Engineer: The target is an anti-sigma factor antagonist from Nitrospinota: MEKIHKEILGMMGKIDIDCRDEAGVVIIDLKGQMDVYNSGELQRLVDAYIARGLCRFVVNLEKVTYMDSSTISVFLHSLQKVQKLEGRFFLASITGAPKEVFDMAKLHEVFNVYDDVADAIDAHDS

The starting design is a 77-residue minibinder: MSELEEVRERIRKTEFVEGEQIERIRNLKKLRKKLKESGKDPKLYRVVAWAVEGNEKFLARHQMFIRMLRAEEAELQ

Predicted structure:
């Protein structure tokens, strides 16, 4: 209880999100810890790009040090929306604790994951 | 901002997140049901079911946190 309380308070607002688009591919650079308190921010951002007609995404996870099922739920939501528009939703540069989550839950069977952002961008051209 | 106002701001923020969590779980459960009924994508079904369970655990903890904030608010009033 108290550990969860402190953890929740300490995690609020601790994700940095930087976005750009390059030739119709939206690149989202995440830094820090993704959790239930900030995953909605990512979901709203992706939804806003989709509303503007962009449906090709790369999420750069290189600097992400924590993820959980709330983060994966946002990725699932985004994947489903993008696929309905015949777009692509790619993940790149998974390391550390996030990679352990991906391996344990076999998330690579559902998501397209690339070693780095450049590879993911190139795959959008395929 | 007073201590009471800070607790109330935390309550508003966490209740907003709770609303998002409830809606996310609802949408995941709809997707889970569609996938179970179709049977066409068992790998996606497994991941979605896992996500439902994880998000339900987070919602329960988050709702406990809101109750703790409301208790703190009452003590400060």

Where do they meet?

Analyst: Binder helix 1 lies against target V36, Y37, Q43 and R44. Helix 2 runs from target E109 across a hydrophobic patch, including I72, L76, L107 and V110, to D68, S69 and Y37. The structures are computed, as is every binding outcome drawn from them; nothing is measured. Each mutant is compared with the reference, the best design so far.

Engineer: What does H62F do on binder helix 2?

Analyst: Predicted binding is about the same. Phenylalanine gives up histidine's hydrogen bond to target Y37, but still rests against that ring and also reaches target I8 and V36. Binder T14 picks up a hydrogen bond to Y37, so gains and losses may cancel.

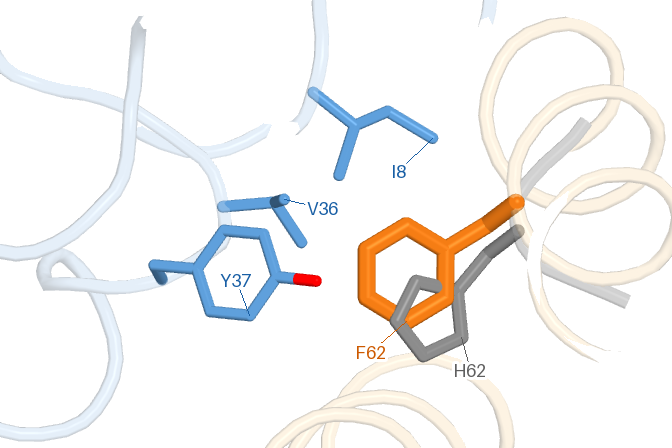
H62F beside target I8, V36 and Y37, with the old side chain gray, the new one orange and target residues blue. Here and below, any dashes link polar atoms that lie close in one sampled model; a bond that most other predictions lack is treated as absent in the text.

Engineer: And V48I, on the same helix?

Analyst: The mutant is predicted to bind about as tightly as the reference. The extra carbon turns a glancing touch on target L76 into real packing, apparently too small a gain to matter.

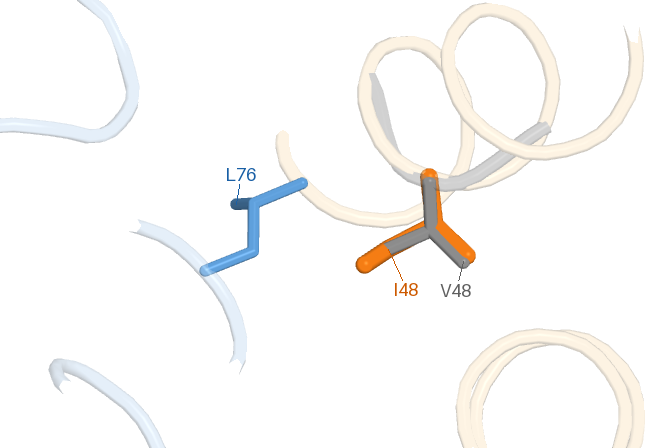
V48I next to target L76.

Engineer: What about E20Y, on helix 1?

Analyst: Modelled binding holds level. The salt bridge to target R44 gives way to packing at target G40 and a hydrogen bond to Q43, perhaps an even trade. Elsewhere, binder R24 gains a hydrogen bond and binder N55 loses one.

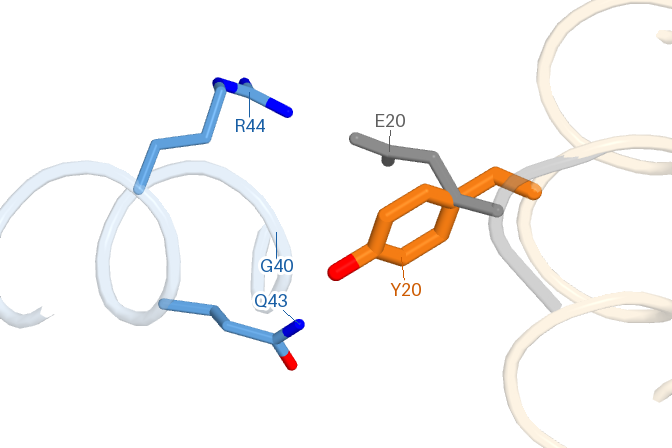
E20Y with target G40, Q43 and R44.

Engineer: How does R46F fare on helix 2?

Analyst: It is predicted to bind far more weakly. Arginine forms a salt bridge with target E109 and a hydrogen bond to the backbone of target A105. Phenylalanine, with neither charge nor donor, can make neither and only grazes A105.

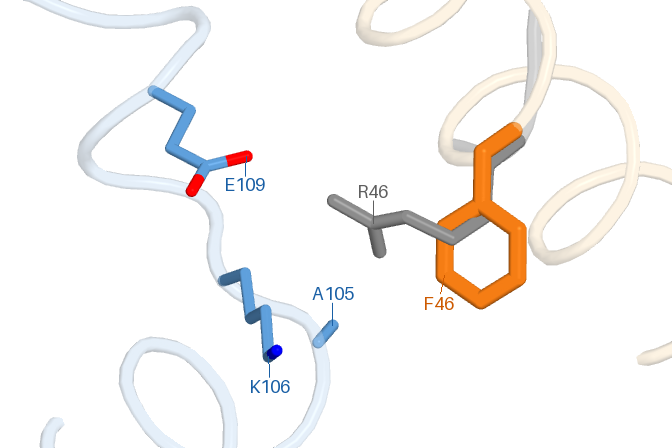
R46F near target A105, K106 and E109.

Engineer: And R46G?

Analyst: This mutant is also predicted to bind more weakly, though the drop is smaller. Both polar links vanish, and glycine has no lasting contact with the target. That shared loss probably hurts both mutants, and a poorly accommodated ring may cost phenylalanine more.

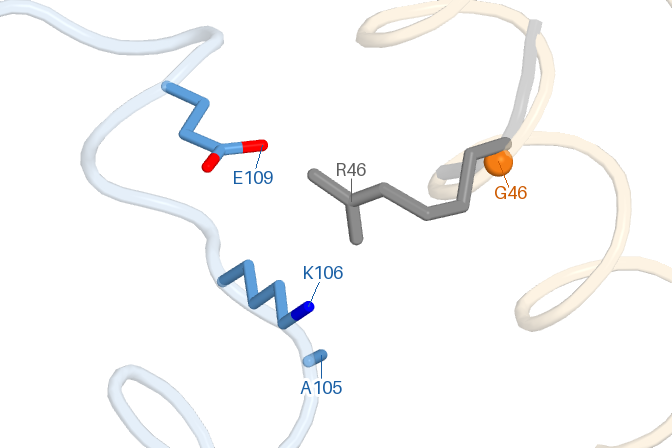
R46G near target A105, K106 and E109.

Engineer: What comes of G54N, further along helix 2?

Analyst: No real change in binding is predicted. Asparagine skims target S69 much as glycine does, and its amide finds no hydrogen-bond partner on the target, although neighboring binder N55 settles against S69.

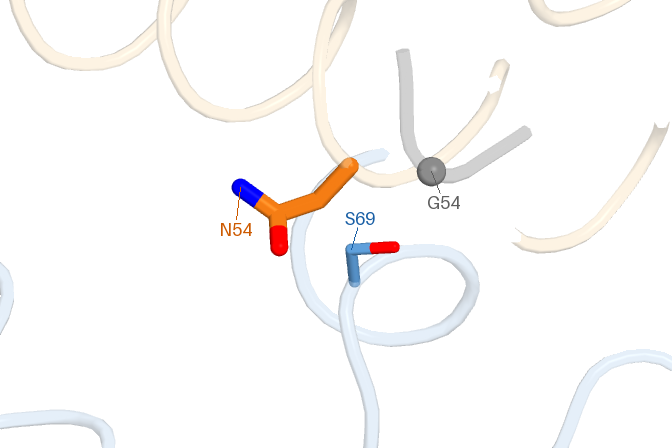
G54N beside target S69.

Engineer: And P42Q, near the start of that helix?

Analyst: Computed binding stays where it is. Neither residue makes sustained contact with the target, and a new contact between binder R10 and target L9 brings no evident benefit.

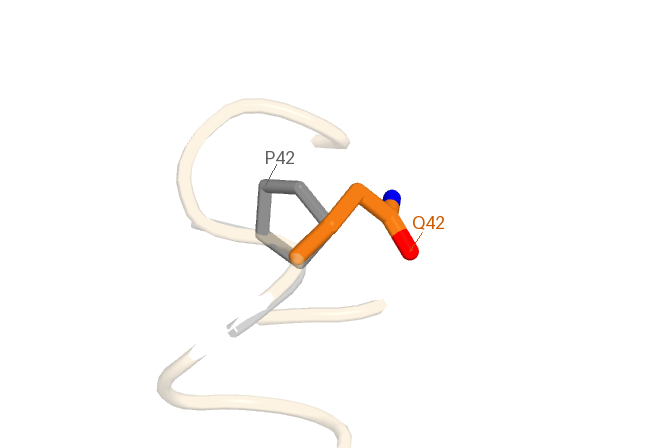
P42Q, with no target residue near enough to draw.

Engineer: What does H62N do?

Analyst: It is predicted to bind more tightly and becomes the reference. Asparagine, like histidine, hydrogen-bonds to target Y37 and lies against it, so the contacts do not explain the gain. The smaller amide may simply fit better.

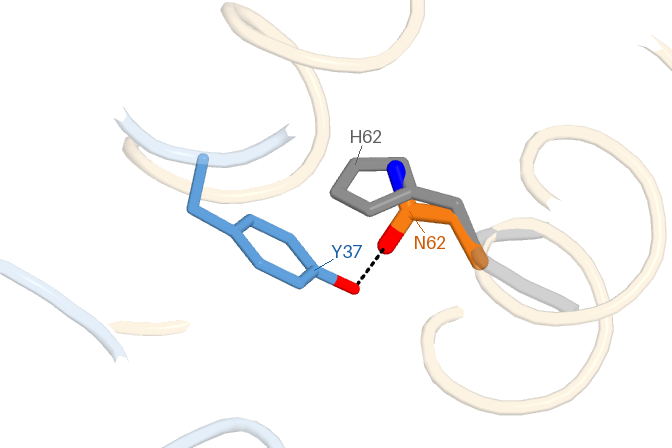
H62N against target Y37.

Engineer: With N62 in place, how about F65M on helix 2?

Analyst: The binding prediction is essentially unchanged. Phenylalanine covers target H5, I8 and L9, whereas methionine keeps only I8. Binder N62 also loses its hydrogen bond to target Y37, with no apparent penalty.

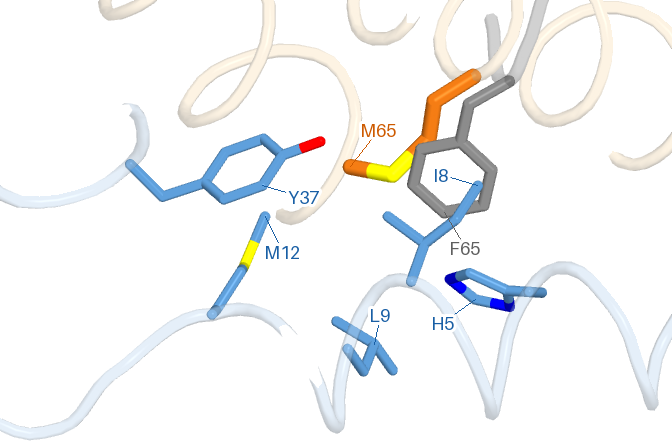
F65M among target H5, I8, L9, M12 and Y37.

Engineer: And L44I, early in helix 2?

Analyst: The prediction is that it binds more weakly. Both isomers contact target V110, while distant binder M68 loses target M1. The local contacts offer no clear cause, though isoleucine's branch beside the backbone may suit this helix less well.

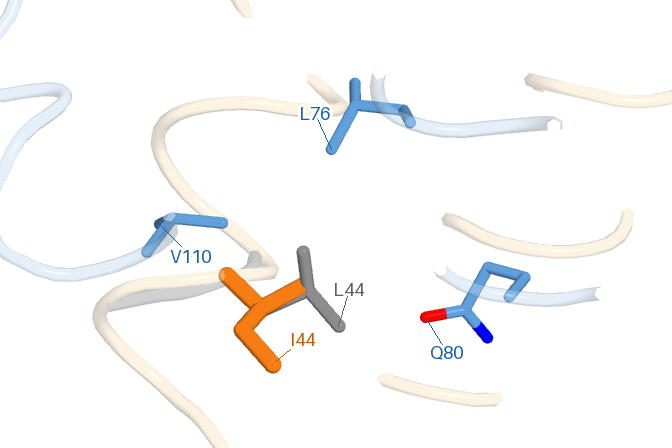
L44I with target L76, Q80 and V110.

Engineer: What happens with F65N?

Analyst: Expected binding matches the reference. Like methionine, asparagine retains target I8 and lets go of H5 and L9. Two such different replacements being tolerated suggests that the ring contributes little.

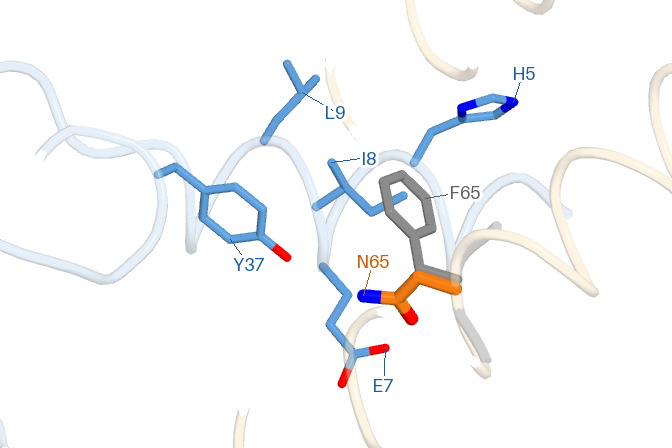
F65N among target H5, E7, I8, L9 and Y37.

Engineer: And G54Q?

Analyst: It is predicted to bind more weakly. Glutamine presses against target S69, which glycine only brushes. Since the shorter asparagine is tolerated in the starting design, the extra length may crowd this spot.

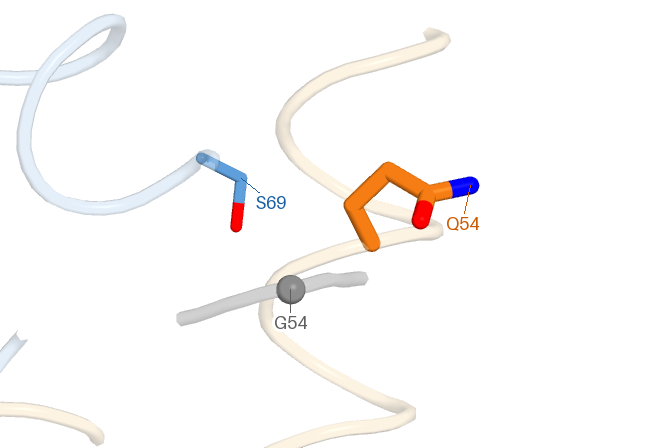
G54Q beside target S69.

Engineer: How does L28V do on helix 1?

Analyst: With valine there, the design is expected to bind more weakly. Leucine lightly touches target S73 and L76, and valine reaches only S73; binder M68 again loses target M1. Such faint local contacts suggest that helix stability or the binder's own packing may be involved.

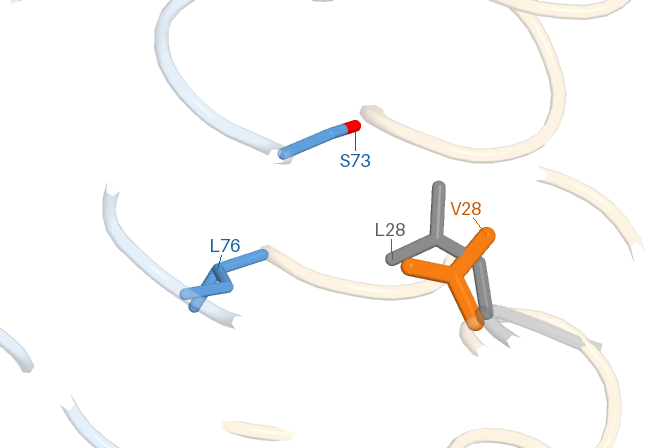
L28V near target S73 and L76.

Engineer: What about V17W, on the same helix?

Analyst: Predicted affinity hardly moves. Valine sits against target V36 and Y37; tryptophan keeps Y37 and hydrogen-bonds to its backbone, but drops V36. Binder N62 loses its own bond to Y37, which may offset the new one.

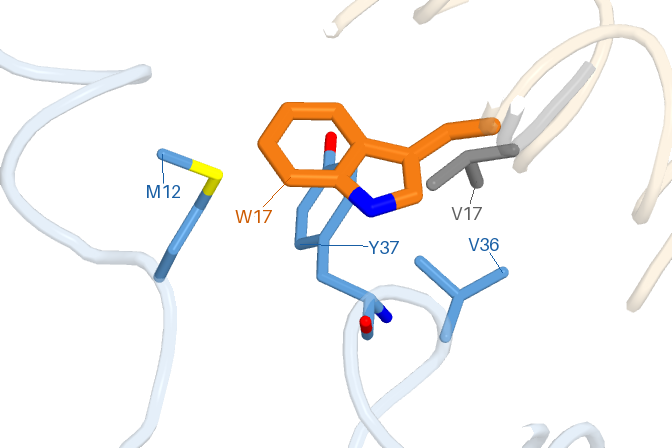
V17W with target M12, V36 and Y37.

Engineer: And N55T, on helix 2?

Analyst: That mutant is modelled to bind more weakly. Asparagine hydrogen-bonds to the backbone of target S69, while threonine, probably too short, merely grazes S69, S70 and S73. Binder W50 also slips from target V101, and binder N62 loses its bond to target Y37.

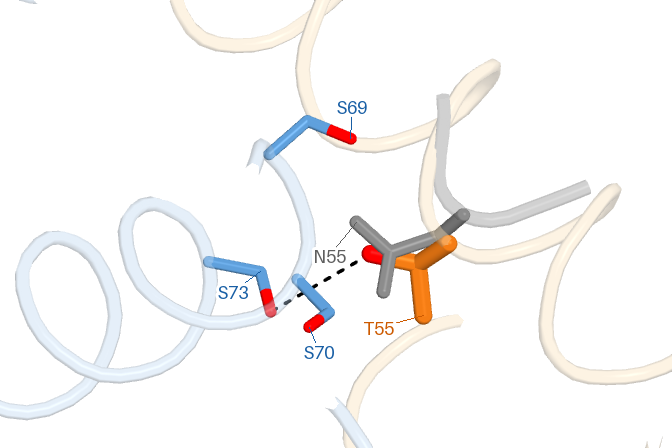
N55T near target S69, S70 and S73.

Engineer: What does A51L do, a helical turn away?

Analyst: It is predicted to bind more tightly, and joins H62N in the reference. Alanine scarcely reaches target S69 and L76, whereas leucine packs against both and against I72, plausibly filling space over the hydrophobic patch. Other contacts shift: binder L44 gains target L76 as binder V47 loses it, binder W50 trades target S69 for L107, and binder L31 leaves target Q80.

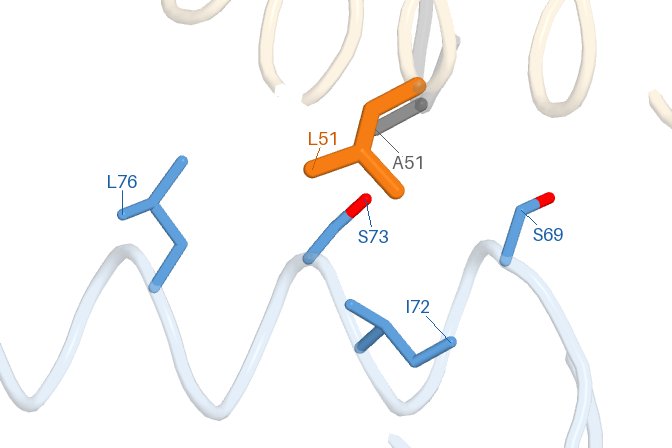
A51L among target S69, I72, S73 and L76.

Engineer: And F58L, also on helix 2?

Analyst: The predictions have it binding more tightly, so the mutation is carried forward. Phenylalanine rests on target D68, while leucine lies along D68, S69 and S70. A smaller, branched side chain may follow the start of this target helix better than a flat ring.

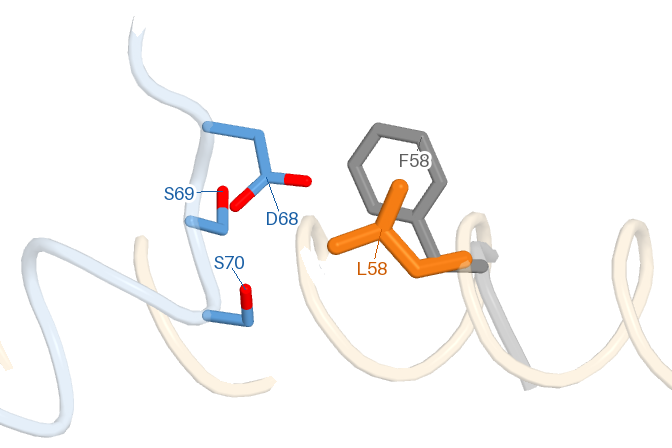
F58L beside target D68, S69 and S70.

Engineer: How about R24T, on helix 1?

Analyst: Modelled binding is much the same, and the reference keeps arginine. Here R24 leans on target S73 without the hydrogen bond to target Q43 that it has in the starting design. Threonine hardly reaches S73, so that packing seems to count for little.

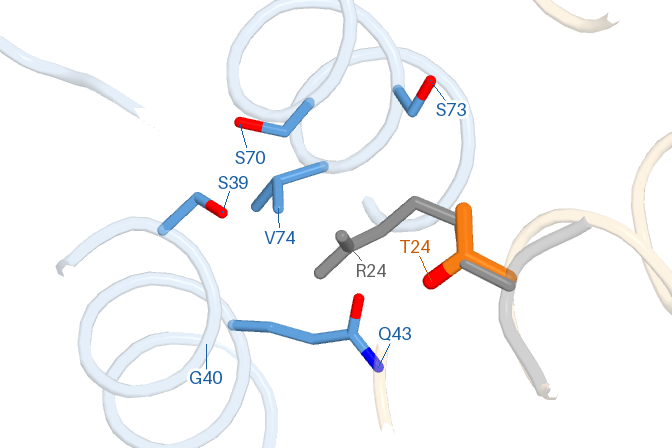
R24T with target S39, G40, Q43, S70, S73 and V74.

Engineer: Which design ranks highest overall?

Analyst: The one carrying A51L, F58L and H62N, which has a confidently modelled interface and is predicted to bind far more tightly than the start: MSELEEVRERIRKTEFVEGEQIERIRNLKKLRKKLKESGKDPKLYRVVAWLVEGNEKLLARNQMFIRMLRAEEAELQ

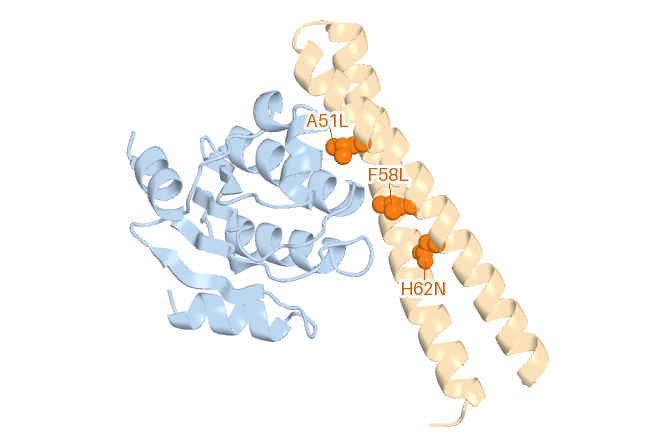
The whole final complex, with the target pale blue, the binder pale orange and side chains that differ from the start as orange spheres.

Engineer: So what does this target want from a binder?

Analyst: The predictions favor a helix 2 that combines fitted hydrophobic side chains with polar anchors. Leucine suits binder position 51, over target I72 and L76, and position 58, along target D68 to S70. Binder V47 and W50 also cover the hydrophobic patch, though no mutant tests them. The preferred anchors are binder R46, reaching target E109 and the backbone of A105 and K106; binder N55, now hydrogen-bonded to target S73; and binder N62, against target Y37.

They disfavor removing the arginine at binder position 46, threonine at 55, glutamine at 54, and the beta-branched replacements tried for leucines 28 and 44. Binder positions 17, 20, 24, 42, 48 and 65 tolerate the mutations tried without a predicted gain, so an added contact alone is no reason to expect tighter binding.